Q: The target is an HPt domain-containing protein from Bacteroidota: MKTDLTYLKNMSAGNKELVVEMIGIFKTQVEEFVEDMNHLYDTQQYEALGKLAHKAKSSISIMGLNDLATELKSFENMAKAGIEPEKYPAFIARFREETAEAVDELEEVSNNIDIYF

The starting antibody Fv, numbered sequentially along its heavy (HC) and light (LC) chains, is: VH: EVQLQESGPSLVKPSQTLSLTCSVTGDSISDDAWSWIRKFPGNKLEYMGYIYGYDRSKYHPSLKSRISITRDTSKNQYYLQLNSVTTEDTATYYCASDDPDVWGAGTTVTVSS VL: DIVLTQSPATLSVTPGDSVSLSCRASQSIADELHWYQQKSHESPRLLIKYGDELMSGIPSRFSGSGSGTDFTLSINSVETEDFGMYFCQQGLFSFWTFGGGTKLEIK

Predicted complex (target, then binder):
């Protein structure tokens, strides 16, 4: 799995309903990050885009997506400096694709909660 | 440069709706995140929620059934509504910006019969 | 919910002392730990964001460290203006919590 369930297991303390709720919150969060990243890029608000990437990095890192978190750190730095904006759509697309895969894994977990928890 | 000022009633009766306004000068509220935080008697702080982006609001789960945070960009104001208040909602309420970190002076609201 | 435990509850020092304030999270919050100061009759003020990022306008005698579960706010050579309450705060997944605070007071 791309995702690491350790955080969910620790925070829920065996509460399966809480795990399902936390997965739902994460899913909504990443969808909003993608929408906001595209909007900030489209309106050339690159400093704000970099701040959003930093916020997204925390959620991504805690769920075990370490390679994506590393790329988000690089993207954060580029966006805050406003350099190479022609590369930003590729970073946003990768974020969308990788978080979609992570969400698919977590939906499998949510639908089969007794297997994983 | 950025300044925030809370306004609203200082006394609200139980079961009513608490409505507060944050007036912002020196920046546009169309960008960034704009928060409401409260401090209870006894110095306990609670982050209530914020509004950002395309008028998206995020609320603390413990408040989600009775809180609303909205904004009016034409007035450069954003608002807190807290429904069905009890005496436990007695607190000092602050509005705050995220970046830069600027807070209003706070407004004390007492919920009492 | 994630619990933030601040220690000590009260720290009595003489101006010029260096101090460390602790904030421990009940489980990992990555770097999503922020430090606030609140002096008597003032609004809270953000000192440190994301564990170690010093906010603009905050004196360099303040610093933050830590990640995961253990975080520290350090004040190198406390000044009289630093006395007051210090709170840590996290907001991972919109489960915002504050610590109970540490009171920094004159000895």
């Amino acid at each position: 799995m791309k995702t690491d369930l350790t955080y969910l297991k620790n925070m829920s303390a065996g509460n399966k309903e809480l795990v399902v709720e936390m997965i739902g919150i994460f899913k909504t969060q990443v969808e909003e990050f993608v929408e906001d990243m595209n909007h900030l890029y489209d309106t050339q608000q690159y400093e704000a885009l970099g701040k959003l990437a930093h916020k997204a990095k925390s959620s991504i890192s805690i769920m075990g997506l370490n390679d994506l978190a590393t790329e988000l750190k690089s993207f954060e730095n580029m966006a805050k400096a406003g350099i190479e904006p022609e590369k930003y759509p590729a970073f946003i697309a990768r974020f969308r694709e990788e978080t979609a895969e992570a969400v698919d894994e977590l939906e499998e977990v949510s639908n089969n909660i007794d297997i994983y928890f | 440069e950025v300044q925030l000022q809370e306004s609203g009633p200082s006394l609200v009766k139980p079961s009513q709706t608490l409505s507060l306004t944050c007036s912002v000068t020196g920046d546009s509220i169309s960008d960034d995140a704009w928060s409401w935080i409260r401090k209870f008697p006894g110095n306990k702080l609670e982050y209530m929620g914020y509004i950002y982006g395309y008028d998206r609001s995020k609320y603390h789960p413990s408040l989600k059934s009775r809180i609303s945070i909205t904004r009016d960009t034409s007035k450069n104001q954003y608002y807190l509504q807290l429904n069905s208040v009890t005496t436990e909602d007695t607190a000092t309420y602050y509005c705050a910006s995220d970046d830069p970190d600027v807070w209003g002076a706070g407004t004390t609201v007492t919920v009492s019969s | 919910d994630i619990v933030l435990t601040q220690s000590p509850a009260t720290l009595s020092v003489t101006p010029g002392d260096s101090v460390s304030l602790s904030c421990r999270a009940s489980q990992s919050i990555a770097d999503e730990l922020h430090w606030y100061q609140q002096k008597s009759h003032e609004s809270p003020r953000l000192l440190i964001k994301y564990g170690d990022e010093l906010m603009s306008g905050i004196p360099s005698r303040f610093s933050g460290s830590g990640s995961g579960t253990d975080f520290t706010l350090s004040i190198n050579s406390v000044e009289t203006e630093d006395f007051g309450m210090y709170f840590c705060q996290q907001g991972l997944f919109s489960f915002w919590t504050f610590g109970g605070g540490t009171k920094l007071e004159i000895k």

A: All structures and binding outcomes here are computed predictions rather than measurements.

Q: What comes of swapping HC arginine 56 to tyrosine and LC tyrosine 50 to asparagine?

A: The mutant scores below the start, which remains the working design. It gives up HC Arg56's salt bridges to target Glu35 and Asp36, and LC Tyr50's packing against target His54. Its own pose is uncertain.

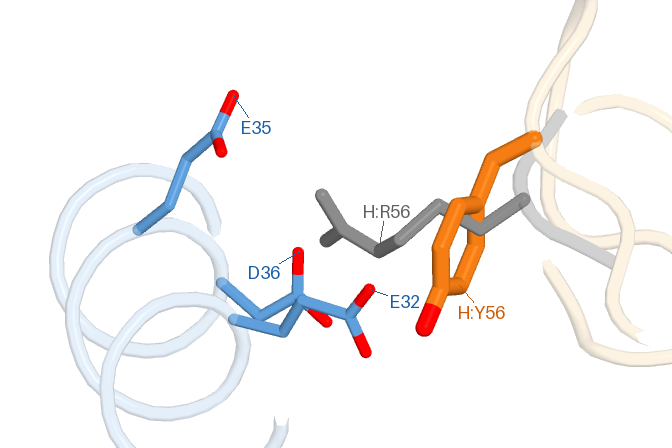
HC arginine 56 to tyrosine, overlaid on the earlier pose, with the old side chain gray, the new orange, and target Glu32, Glu35 and Asp36 blue. Dashes in these pictures mark polar contacts in a single prediction; a bond that most other predictions lack is treated as absent in the text.

Q: And HC arginine 56 to glycine, LC glutamine 27 to glycine and LC leucine 92 to phenylalanine?

A: Computed binding goes down. No reliable pose emerges, but glycines cannot replace the arginine's charge or the glutamine's packing, and phenylalanine may crowd the leucine's site by target Tyr7 and Ile62.

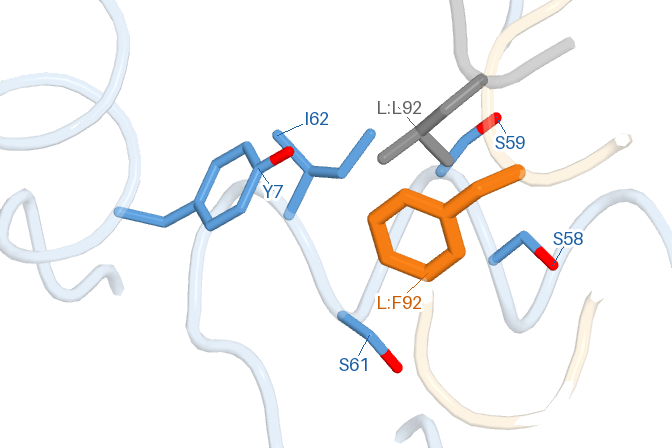
LC leucine 92 to phenylalanine, near target Tyr7, Ser58 and Ile62.

Q: What about HC aspartate 55 to glycine, LC glycine 51 to alanine and LC phenylalanine 93 to methionine?

A: The modelled interface improves greatly, and this becomes the working design. In a shifted pose, LC Met93 keeps the ring's contacts with target Phe26, Ile62 and Met63, and trades Tyr7, Gln29 and Ser59 for Met22 and Ile25. A flexible chain may suit this hydrophobic patch. The other swaps make no stable contact but could contribute.

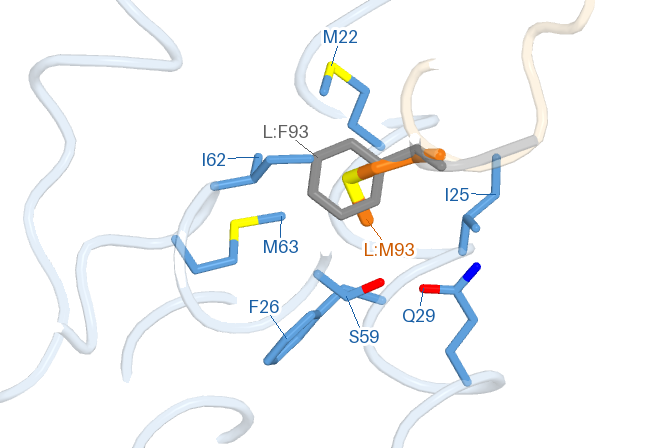
LC phenylalanine 93 to methionine, among target Met22, Ile25, Phe26 and Ile62.

Q: HC arginine 56 to leucine, lysine 58 to threonine and aspartate 99 to glutamate?

A: The modelled interaction gets much weaker. The pose is unclear, but losing both positive charges facing target Glu32, Glu35 and Asp36 is a likely cause.

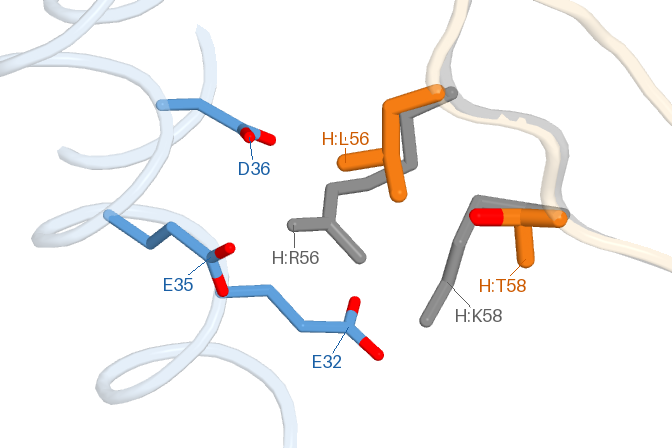
HC arginine 56 to leucine and lysine 58 to threonine, by target Glu32, Glu35 and Asp36.

Q: How do HC glycine 53 to tyrosine and LC isoleucine 29 to valine fare?

A: They score below the working design. HC Tyr53 reaches target His39 and Leu40, but the binder shifts, separating HC Tyr52 from target Lys55 and HC Tyr54 from target Leu40. The valine loses a faint contact with target Tyr7.

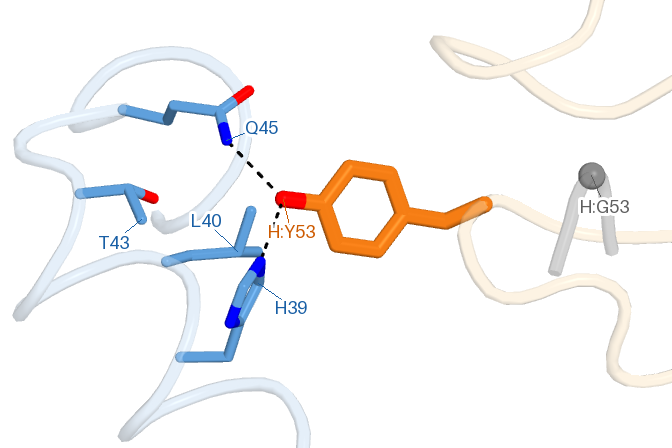
HC glycine 53 to tyrosine, beside target His39 and Leu40.

Q: Suppose HC glycine 53 to tyrosine comes with LC phenylalanine 95 to methionine?

A: The modelled interface deteriorates. The same HC contacts go, and LC Met95 covers target Met22 and Ile25, whereas the broader ring also reaches Leu18 and Glu21.

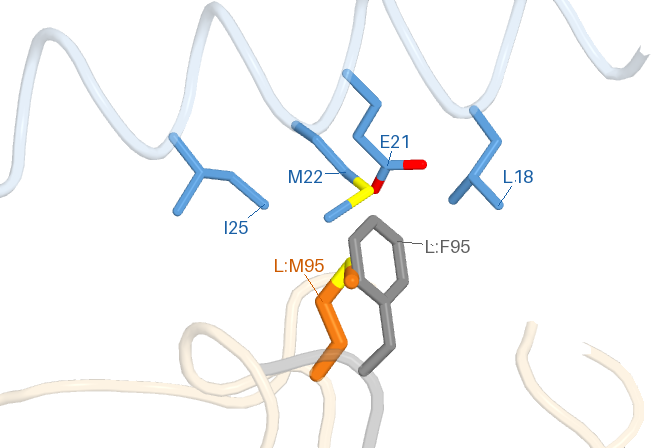
LC phenylalanine 95 to methionine, with target Leu18, Glu21, Met22 and Ile25.

Q: And those two swaps plus HC tyrosine 54 to asparagine?

A: Computed binding drops. HC Tyr53 hydrogen-bonds to target Asp36, but HC Asn54 loses the old tyrosine's bond there and its packing against target Leu40. LC Met95 now rests against target Met11 and Met22.

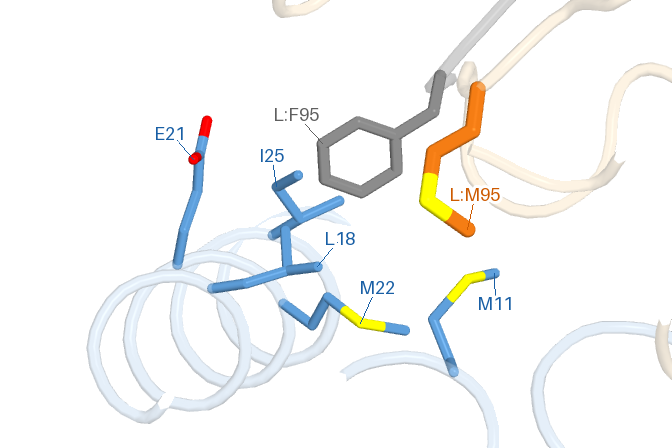
LC phenylalanine 95 to methionine, near target Met11, Leu18 and Met22.

Q: What of HC aspartate 31 to isoleucine, tyrosine 54 to histidine and arginine 56 to tyrosine?

A: This mutant scores far below the working design. HC His54 preserves the hydrogen bond to target Asp36, but HC Ile31 only grazes the surface, and HC Tyr56 meets target Thr28. That packing probably cannot repay the arginine's lost salt bridges.

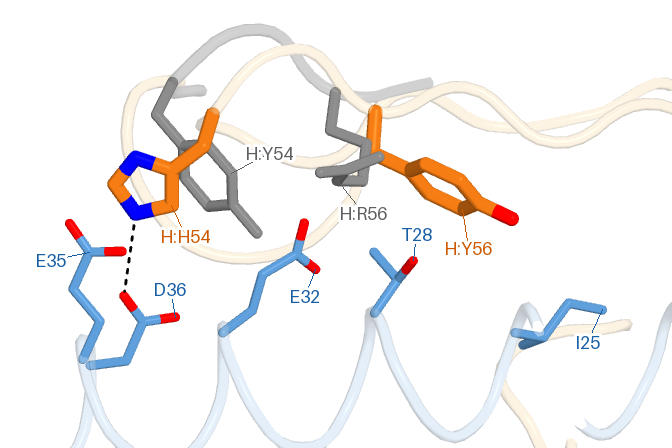
HC arginine 56 to tyrosine and tyrosine 54 to histidine, by target Thr28, Glu35 and Asp36.

Q: HC alanine 33 to glutamate with glycine 53 to tyrosine?

A: The modelled interface deteriorates sharply. HC Glu33 forms a salt bridge with target Lys55, and HC Tyr53 meets target Asp36 and Leu40. However, the shifted pose pulls HC Tyr52 off target Leu52 and Lys55 and puts HC Asp99 near target Glu47, where like charges may repel.

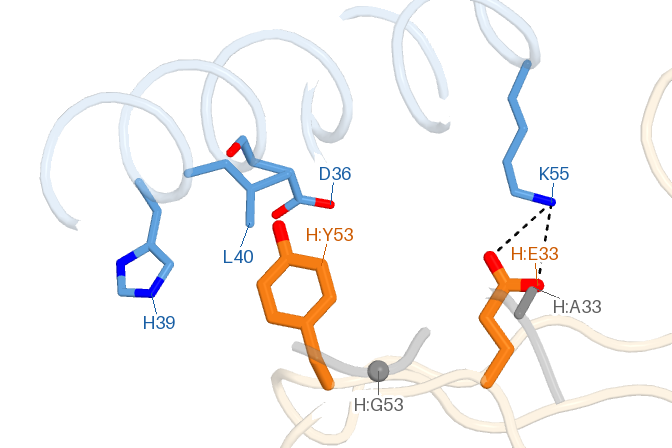
HC glycine 53 to tyrosine and alanine 33 to glutamate, with target Asp36, Leu40 and Lys55.

Q: What happens with HC aspartate 101 to glutamate and LC alanine 30 to leucine?

A: The modelled interaction gets stronger, so both swaps are carried forward. LC Leu30 lies against target Tyr7 as alanine does, perhaps burying more of the ring. HC Glu101 has no lasting contact, though HC Asp99 and the backbone of HC Asp31 now engage target Lys51. Neither swap can be credited alone.

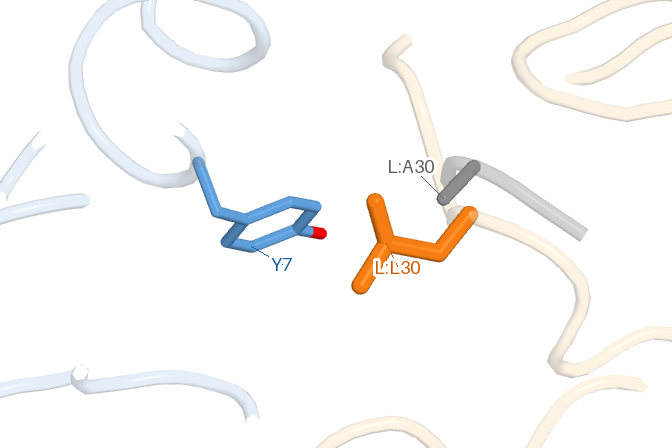
LC alanine 30 to leucine, beside target Tyr7.

Q: And HC glycine 53 to tyrosine with serine 57 to threonine?

A: Computed binding goes far down. HC Tyr53 meets target His39, while HC Thr57 finds no partner. The binder moves, breaking the bonds from HC Asp31 and Asp32 to target Lys51.

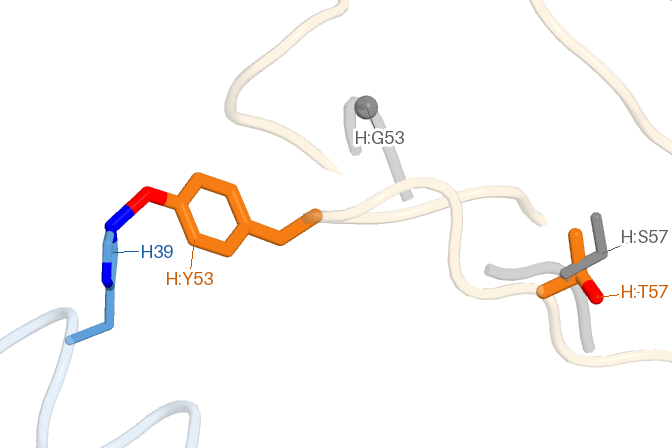
HC glycine 53 to tyrosine and serine 57 to threonine, with target His39.

Q: HC aspartate 31 to arginine with glycine 53 to tyrosine?

A: The pair scores well below the working design. Neither new residue engages firmly, and salt bridges to target Lys51 and Lys55 disappear. Every mutant with HC Tyr53 shifts the pose, suggesting its bulk fits poorly, although it never appears alone.

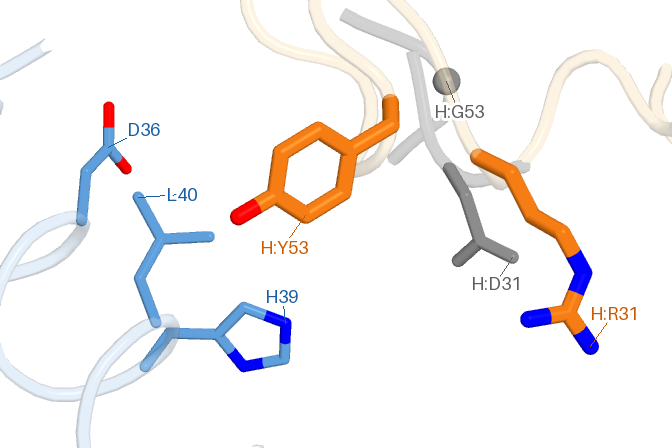
HC aspartate 31 to arginine and glycine 53 to tyrosine, with target Asp36, His39 and Leu40.

Q: How about HC aspartate 32 to tyrosine and LC phenylalanine 95 to histidine?

A: The modelled interaction weakens greatly. Neutral HC Tyr32 cannot keep the salt bridge to target Lys51. The more polar LC His95 only brushes target Ile25, abandoning most of the phenylalanine's patch.

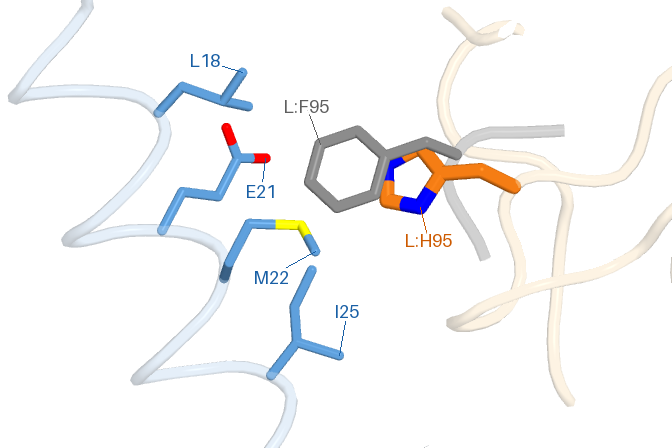
LC phenylalanine 95 to histidine, by target Leu18, Glu21, Met22 and Ile25.

Q: HC alanine 33 to glutamate, HC tyrosine 54 to asparagine and LC tryptophan 96 to isoleucine?

A: Computed binding falls steeply. HC Glu33 again pairs with target Lys55, but the pose shifts and HC Asn54 lets go of target Asp36 and Leu40. Neither residue at LC 96 holds the target, so any effect there is presumably indirect.

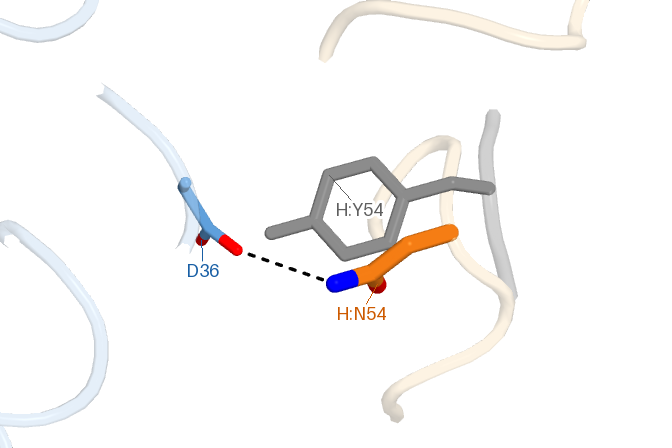
HC tyrosine 54 to asparagine, with target Asp36.

Q: What about HC aspartate 31 to asparagine, HC tyrosine 54 to phenylalanine and LC leucine 92 to methionine?

A: Computed binding is essentially unchanged, and the working design stays. HC Asn31 removes a like charge beside target Glu47. HC Phe54 loses the hydrogen bond to target Asp36 but keeps its packing and adds target Leu52. LC Met92 retains the leucine's contacts. Gains and losses may cancel.

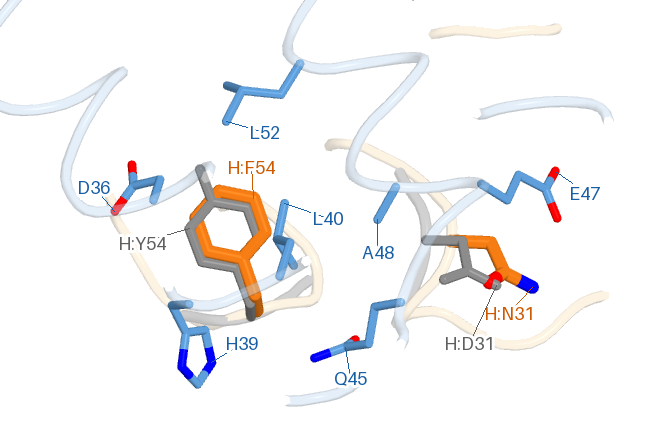
HC tyrosine 54 to phenylalanine and aspartate 31 to asparagine, near target Asp36, Glu47 and Leu52.

Q: And LC glutamine 27 to methionine, methionine 93 to isoleucine and phenylalanine 95 to tryptophan?

A: The modelled interface deteriorates badly. LC Met27 keeps the glutamine's contacts, but LC Ile93 merely skims target Ile62 and LC Trp95 disengages. Both are hydrophobic, so branching and size are the likelier problems.

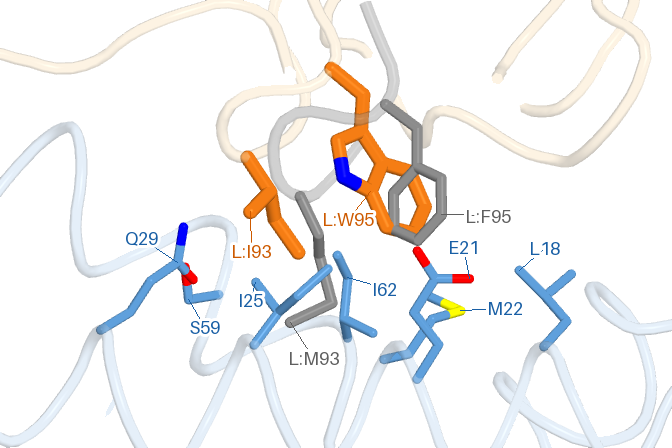
LC methionine 93 to isoleucine and phenylalanine 95 to tryptophan, with target Met22, Ile25 and Ile62.

Q: Which design is best overall?

A: The one carrying HC Gly55 and Glu101 with LC Leu30, Ala51 and Met93. It scores far above the start, with moderate confidence in its predicted interface: VH: EVQLQESGPSLVKPSQTLSLTCSVTGDSISDDAWSWIRKFPGNKLEYMGYIYGYGRSKYHPSLKSRISITRDTSKNQYYLQLNSVTTEDTATYYCASDDPEVWGAGTTVTVSS VL: DIVLTQSPATLSVTPGDSVSLSCRASQSILDELHWYQQKSHESPRLLIKYADELMSGIPSRFSGSGSGTDFTLSINSVETEDFGMYFCQQGLMSFWTFGGGTKLEIK

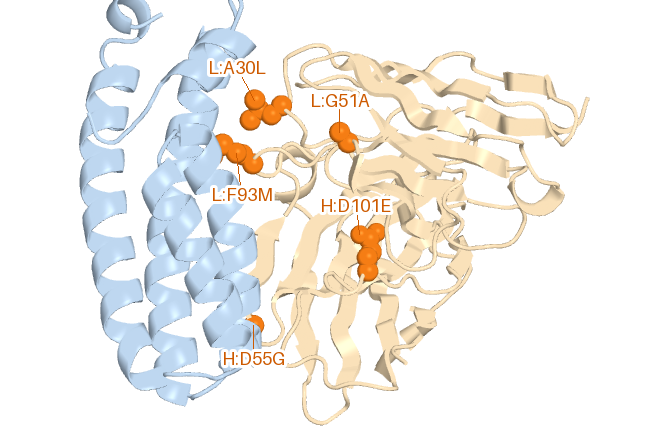
The final complex, with the target pale blue, the binder pale orange and changed side chains as orange spheres.

Q: What does this target want from a binder?

A: The predictions favor well-fitted hydrophobic side chains on LC: flexible Met93 against target Met22, Phe26 and Ile62, aromatic Phe95 over target Leu18 and Ile25, and Leu30 plus leucine or methionine at 92 beside target Tyr7.

On HC, they favor positive Arg56 and Lys58 facing the target's acidic Glu32, Glu35 and Asp36, negative Asp32 and Asp98 facing target Lys51 and Lys55, Tyr52 against target Leu52, and tyrosine or phenylalanine at 54 against target Leu40.

They disfavor removing those charges, putting tyrosine at HC 53 or replacing LC Phe95, and a new contact tends not to help when it displaces existing ones. Because the swaps come in groups, each single-position preference remains an inference.